The target is a LuxR family transcriptional regulator from Cyclobacteriaceae. Its binding site is largely helical, with a hydrophobic patch of leucine, isoleucine and aromatic side chains bordered by charged and polar residues.

The target sequence is: MIRIALADDHKLFAKGLEGLIEEHSGFLVQGVFPNGKELLEYLTEEEVDLVLTDLNMPIIDGFGVLKHCKKHFPAIKVIVLSMYDEEKIFKEVMQLGADAFILKDADPDELIFTITEVYEGRYVKNFQRVIQQANQGPFFDAFRDKYRLSRRETQILKMIADGMLNRDIADELNLSIQTVETHRKNINQKLQVNSLMDLINKVNEMNI

We begin with a two-helix minibinder of 80 residues: SPLERQVESAIRKLERRIARLRREIRRLLPLSKADEKEGSPAALRRAARYMARIDELYRKLKEANELEFGLMIMHAMFFG

Predicted starting complex, target first:
Amino acid sequence: MIRIALADDHKLFAKGLEGLIEEHSGFLVQGVFPNGKELLEYLTEEEVDLVLTDLNMPIIDGFGVLKHCKKHFPAIKVIVLSMYDEEKIFKEVMQLGADAFILKDADPDELIFTITEVYEGRYVKNFQRVIQQANQGPFFDAFRDKYRLSRRETQILKMIADGMLNRDIADELNLSIQTVETHRKNINQKLQVNSLMDLINKVNEMNI
Amino acid sequence: SPLERQVESAIRKLERRIARLRREIRRLLPLSKADEKEGSPAALRRAARYMARIDELYRKLKEANELEFGLMIMHAMFFG
């Protein structure tokens, strides 16, 4: 069993990744942390085999996590998650001793394979493979299909899930704030309150 | 709002369920591995029963994670 700790300040991405990992027997997510400080504190009290860390986090970032783990917890494997496919960033994290570098939009199967190969010491790393593993938002494809969201609506939902404010979304997409608000209204109509109540009812039917 | 509180309560229920499922998996897996290592016919049958229970727990964990993911999306859209 591979015991995993995840550090990422994007709550919905972290939940999606957690669920993906735990679909495979033999993996267990022991904790999910919104920053490097909480992760490193957890590691002083609990044993894990592998850390997945984002680079951009508040308080202590992923570079800080990587440096600290390699100095104080050298048996822990560290995989870095990145939004960016920049070779300079790749070389920097590898020089700091990262065991792998994965793009956050990587194919889910490639992510699971990479975790396994890193844990077993078989992972061979080069930047061109990292680029080839990139995938364009697999976590939301099933959600888009279920609720019949447009490509723009799915794009905006992903940005909301990443914690972006309407102003930031508007700036990123070169839209007015009013246009973003209209898209949010349309998304809400497609999601419908009944869908929310169905999820709540399903939770209430579970044996807790 | 009352609806937002219901969503947040449902998420907390799922987090508690997820934590319990993870604890049970962490407890059972060493027991299965120990019986596999012993290797007697009786031990191998026990190991198989442990693994069947662990597979069921992973199935329940998948369901709970998917529900929490959906509720977190809905919370962000309706109340964020």

Every structure and binding effect here is computed, and none is measured in a laboratory. Each mutant is made from the best design so far, the incumbent, and compared with it.

Relative to the starting design, is the A48R mutant a tighter or a looser binder?

Prediction: Neither; computed affinity is about the same. Position 48, on the binder's second helix, makes no steady target contact as alanine or arginine. Binder Ile73 gains a contact with target Phe140, but the starting design remains the incumbent.

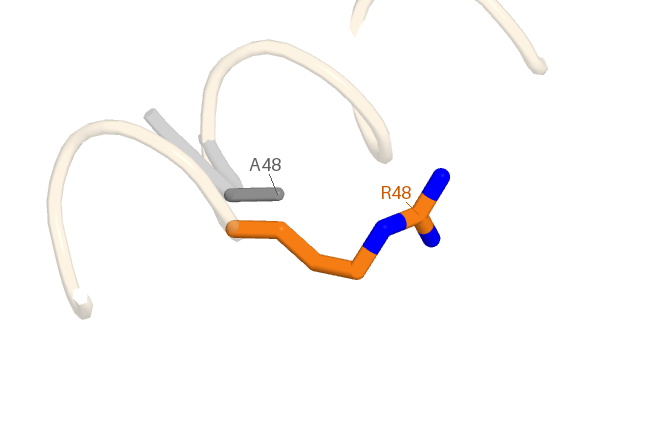
A48R is shown with the old side chain gray and the new one orange; target residues, blue in close-ups, are too distant to draw here. Dashes in these pictures mark polar contacts in a single prediction; only those that persist from model to model count as bonds in the text.

Is the mutant with E63D, A76Q and F79L worth synthesizing if we want tighter binding?

Prediction: No, it is expected to bind worse. In the incumbent's second helix, Glu63 forms a salt bridge with target Lys202, Ala76 grazes target Ile160 and Arg184, and Phe79 rests on target Leu196. The mutant cannot be placed reliably. Shorter side chains at 63 and 79 may lose reach, or glutamine may crowd position 76, but these effects cannot be separated.

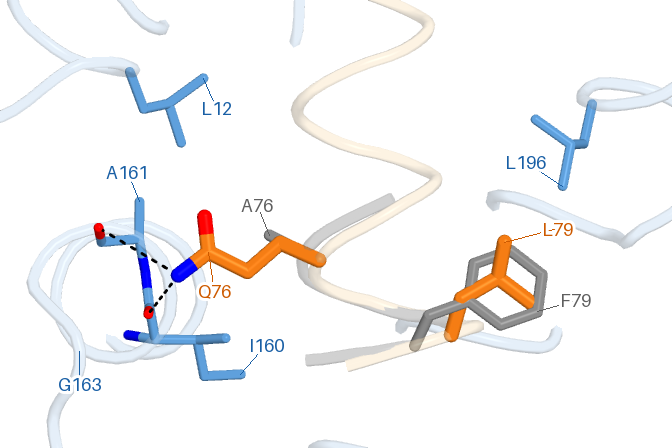
A76Q and F79L are shown with target Leu12, Ile160, Ala161 and Leu196.

Would R22P, L29I and G80I together hurt the binder's grip?

Prediction: No, modelled binding holds steady. On the first helix, proline gives up Arg22's salt bridges to target Glu18 and Glu22, and Ile29 loses leucine's contact with target Met1. The binder's terminal Ile80 finds no steady partner. Several polar contacts elsewhere also vanish, suggesting that this polar region contributes little. The incumbent stays.

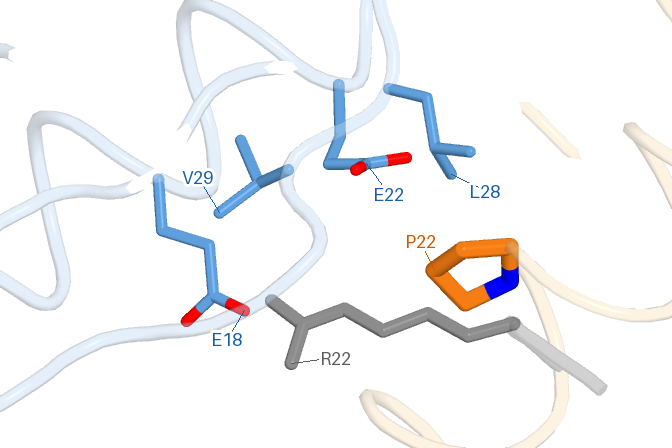
R22P is shown with target Glu18, Glu22, Leu28 and Val29.

How would you rate P30Y, A48R and G70A as a combined modification?

Prediction: Beneficial, most likely, with better computed binding. On the second helix, Gly70 only brushes target Leu199, whereas alanine settles against it. Binder positions 30 and 48 make no steady contact before or after. A methyl group that fills a gap and favors a helix is a plausible explanation, although no mutant isolates G70A. All three substitutions pass into the new incumbent.

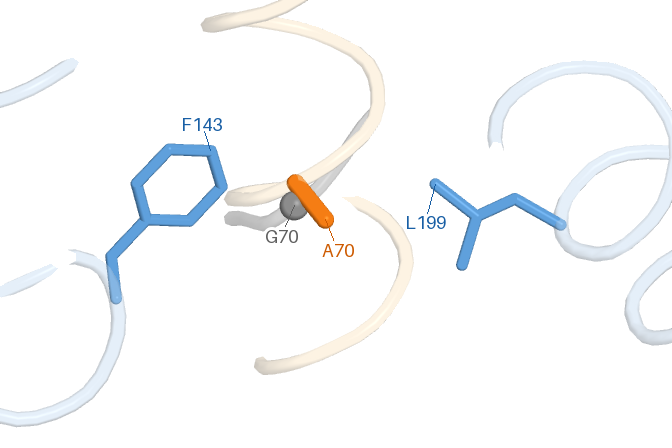
G70A is shown with target Phe143 and Leu199.

Relative to this incumbent, is the I73K mutant a tighter or a looser binder?

Prediction: Much looser, as modelled. Ile73, on the binder's second helix, nestles among target Leu12, Phe140, Phe143 and Leu157. With lysine, no dependable binding arrangement emerges, probably because burying a charge among these oily side chains is costly.

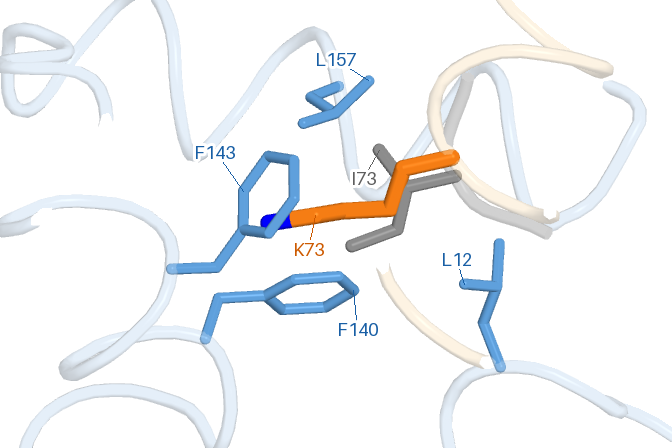
I73K is overlaid on the incumbent's pose, with target Leu12, Phe140, Phe143 and Leu157.

Is the M74L mutant worth making if the goal is higher affinity?

Prediction: No, its expected binding is far worse. The binder's Met74 touches target Tyr147, Leu191, Ser195, Leu196 and Leu199, and the leucine mutant has no trustworthy placement. Leucine is also hydrophobic, so shape is the likely problem: methionine's long, flexible chain can thread where a forked one cannot.

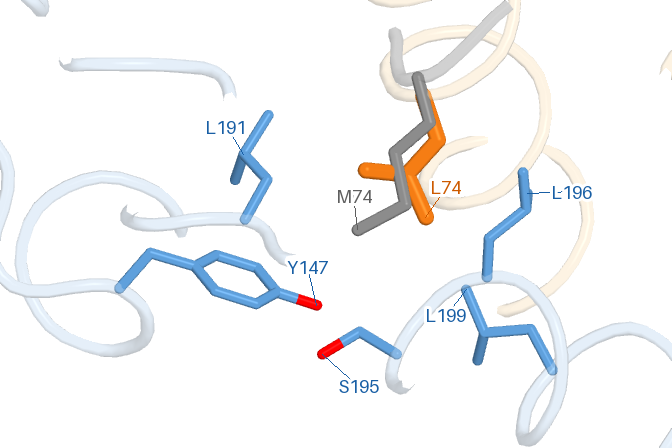
M74L is shown with target Tyr147, Leu191, Ser195, Leu196 and Leu199.

Would M74I hurt the binder's hold on the target?

Prediction: Yes, it greatly weakens modelled binding. Isoleucine replaces methionine in the same pocket, and again the binder's position becomes uncertain. Both branched replacements fare badly, which supports the inference that this pocket needs a slender side chain with reach.

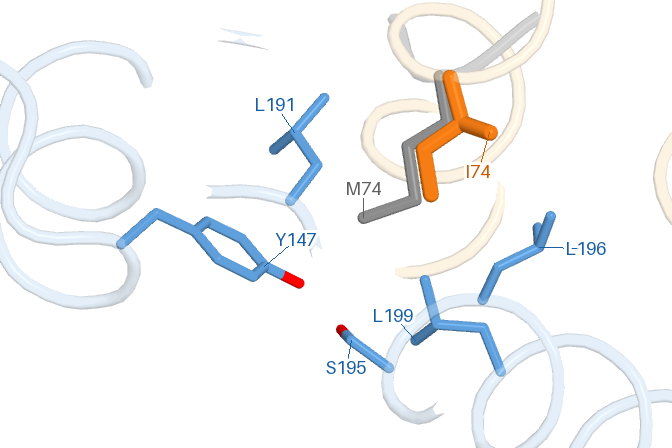
M74I is shown with target Tyr147, Leu191, Ser195, Leu196 and Leu199.

How does I73W rate as a change to binding?

Prediction: Very harmful, most likely. Tryptophan keeps the binder's position 73 hydrophobic, yet the complex can no longer be modelled with confidence. Its double ring may be too bulky for the space isoleucine occupies beside target Phe143 and Leu157.

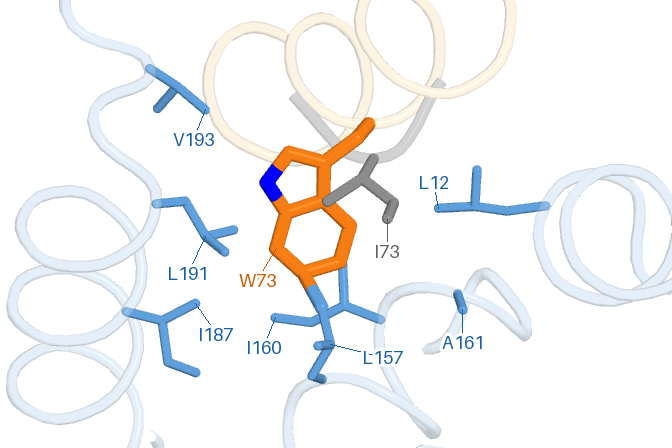
I73W is shown with target Leu12, Leu157, Ile160, Ile187 and Leu191.

Does the K33M mutant bind more tightly or more loosely than the incumbent?

Prediction: More loosely, as computed. Neither lysine nor methionine at this first-helix position touches the target steadily, and binder Leu67 even gains a contact with target Val203. The contacts do not explain this result.

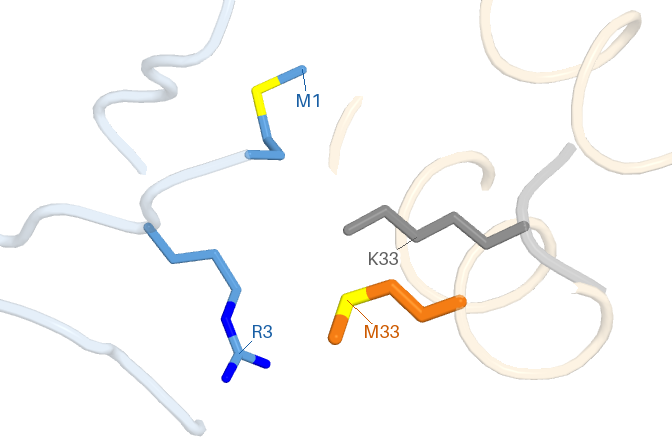
K33M is shown with target Met1 and Arg3.

Is a mutant carrying L3E, K33F and F78Y worth synthesizing for a tighter grip?

Prediction: No, it is expected to bind far worse. Binder Leu3 and Phe78 both lean on target Leu196, and Phe78 also meets target Asn188, Leu191 and Gln192; binder Lys33 has no steady partner. The mutant's placement is unresolved. A charge and a hydroxyl may suit this mostly nonpolar surface poorly, but no single substitution can be blamed.

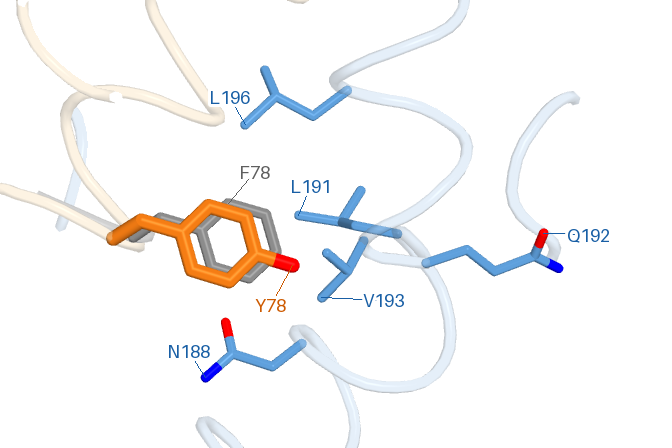
F78Y is shown with target Asn188, Leu191, Gln192, Val193 and Leu196.

Would the M72S substitution loosen the binder's grip?

Prediction: No, binding is expected to hold steady. Met72, on the second helix, lies against target Lys11, Leu12 and Lys15. Serine loses these contacts and the binder shifts, so this methionine appears far more dispensable than binder Met74. The incumbent is retained.

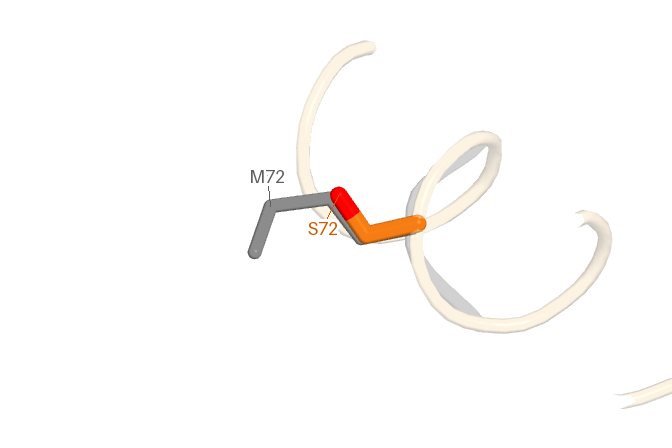
M72S is shown with the old binder overlaid on the new pose and no target residue near enough to draw.

How would you rate the combination of R17P, R22P and I73W?

Prediction: Harmful, most likely. Binder Arg17 touches target Met206, binder Arg22 pairs with target Glu18 and Glu22, and binder Ile73 fills its hydrophobic pocket. No reliable complex emerges for the mutant. Two prolines could disrupt the first helix, but I73W is already damaging alone, so their share is unknown.

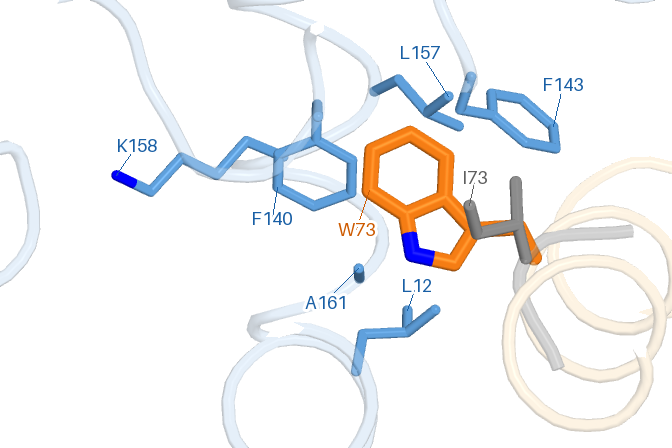
I73W is overlaid on the incumbent's pose, with target Leu12, Phe140, Phe143 and Leu157.

Is the mutant with L3I, F69W and F79A a tighter or a looser binder than the incumbent?

Prediction: Far looser, as modelled. Binder Leu3 and Phe79 both cover target Leu196, while binder Phe69 contacts target Leu12, Lys15, Gly16 and Phe140. Where the mutant sits is uncertain. Lost cover over Leu196 and crowding by tryptophan are both possible causes.

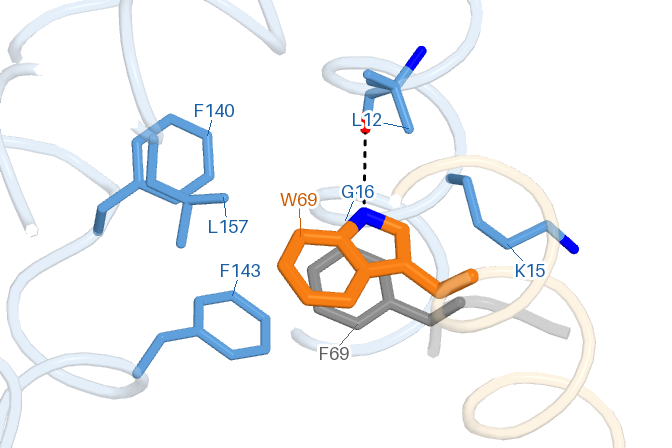
F69W is shown with target Leu12, Lys15, Gly16, Phe140 and Phe143.

Is the I73V mutant worth synthesizing if we want stronger binding?

Prediction: Probably not; computed binding looks unchanged. Valine keeps the contacts with target Leu12, Phe143 and Leu157 but misses Phe140. Set beside lysine and tryptophan, it suggests that this pocket prefers a modestly sized aliphatic side chain. The incumbent keeps Ile73.

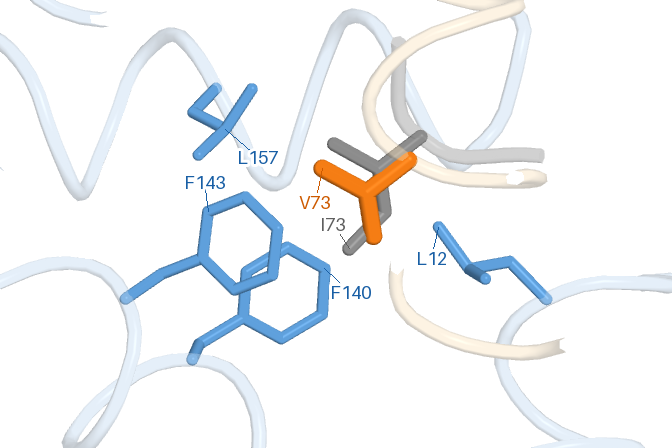
I73V is shown with target Leu12, Phe140, Phe143 and Leu157.

Would Q6Y, N65W and L67Q together hurt the binder's grip?

Prediction: Yes, they weaken modelled binding. On the first helix, Tyr6 replaces a glancing contact with packing against target Ile200 and Val203 and a hydrogen bond to Asn204. On the second, Trp65 loses asparagine's hydrogen bond to target Glu22, while Gln67 leaves target Lys202 and hydrogen-bonds to the backbone of Met206. The binder shifts and sheds several first-helix contacts, so the losses may outweigh the gains.

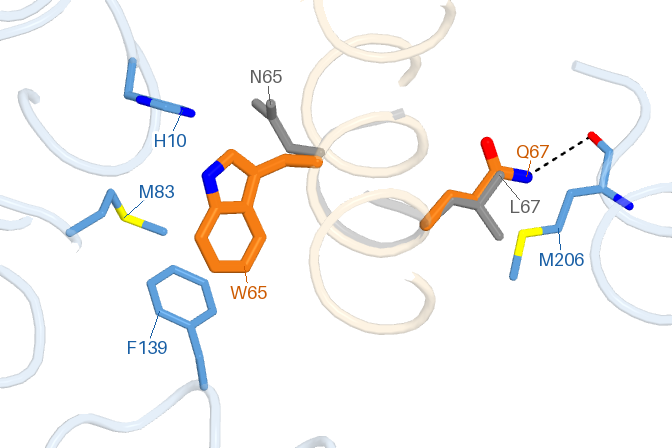
N65W and L67Q are shown with target His10, Met83, Phe139 and Met206, the old binder overlaid on the new pose.

How does R22K rate as a modification?

Prediction: Neutral, most likely. Lysine preserves arginine's salt bridges to target Glu18 and Glu22 and its hydrogen bond to the backbone of Val29, as suits a swap that conserves charge. The incumbent keeps Arg22.

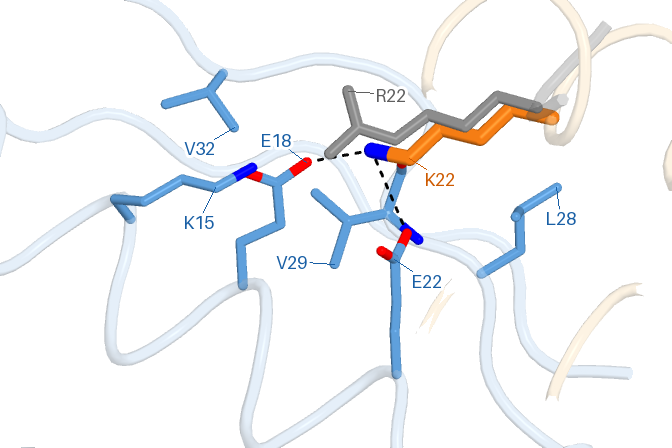
R22K is shown with target Lys15, Glu18, Glu22, Leu28 and Val29.

Relative to the incumbent, is the E68R mutant a tighter or a looser binder?

Prediction: Much tighter, as computed, and it becomes the incumbent. Glu68, on the second helix, forms a salt bridge with target Lys15, whereas arginine has no steady partner. The gains appear elsewhere: binder Gln6 meets target Ile200, binder Leu14 meets target Met206, and binder Arg22 now pairs with target Asp105. Reversing the charge may release the binder from Lys15 and let it settle against a more complementary surface.

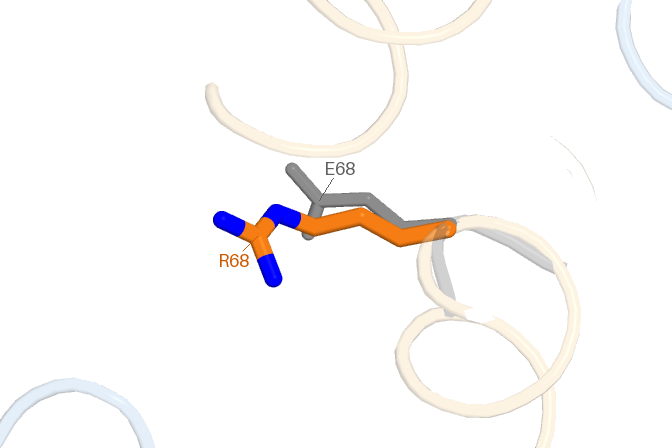
E68R is shown with the old binder overlaid on the new pose and no target residue near enough to draw.

The best design overall carries P30Y, A48R, E68R and G70A. Its interface is confidently modelled, and its predicted binding is far better than that of the starting design.

Its sequence is: SPLERQVESAIRKLERRIARLRREIRRLLYLSKADEKEGSPAALRRARRYMARIDELYRKLKEANELRFALMIMHAMFFG

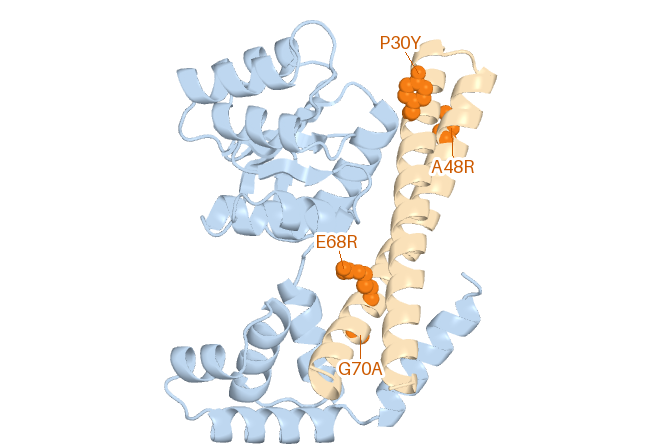
The final complex shows the target in pale blue and the binder in pale orange, with side chains that differ from the start as orange spheres.

What, then, does this target want? The predictions favor a closely fitted hydrophobic end on the binder's second helix. That means unbranched methionine at 74, reaching between target Tyr147, Leu191 and Leu199, and isoleucine or valine at 73, beside target Phe143 and Leu157. Alanine at 70 probably helps. Binder Phe69, Met77, Phe78 and Phe79 extend this surface, and Leu3 and Val7 cover target Leu196 from the first helix, though none is tested alone.

Beyond that core, the predictions favor arginine over glutamate at 68, even at the cost of a salt bridge. In the resulting arrangement, binder Arg22, Arg26, Lys33 and Lys62 pair with target aspartates and binder Arg48 reaches target Leu12, so positions that look idle in one pose may matter in another. The predictions argue against lysine or tryptophan at 73 and against leucine or isoleucine at 74. More tentatively, they discourage adding polarity or removing bulk around target Leu196.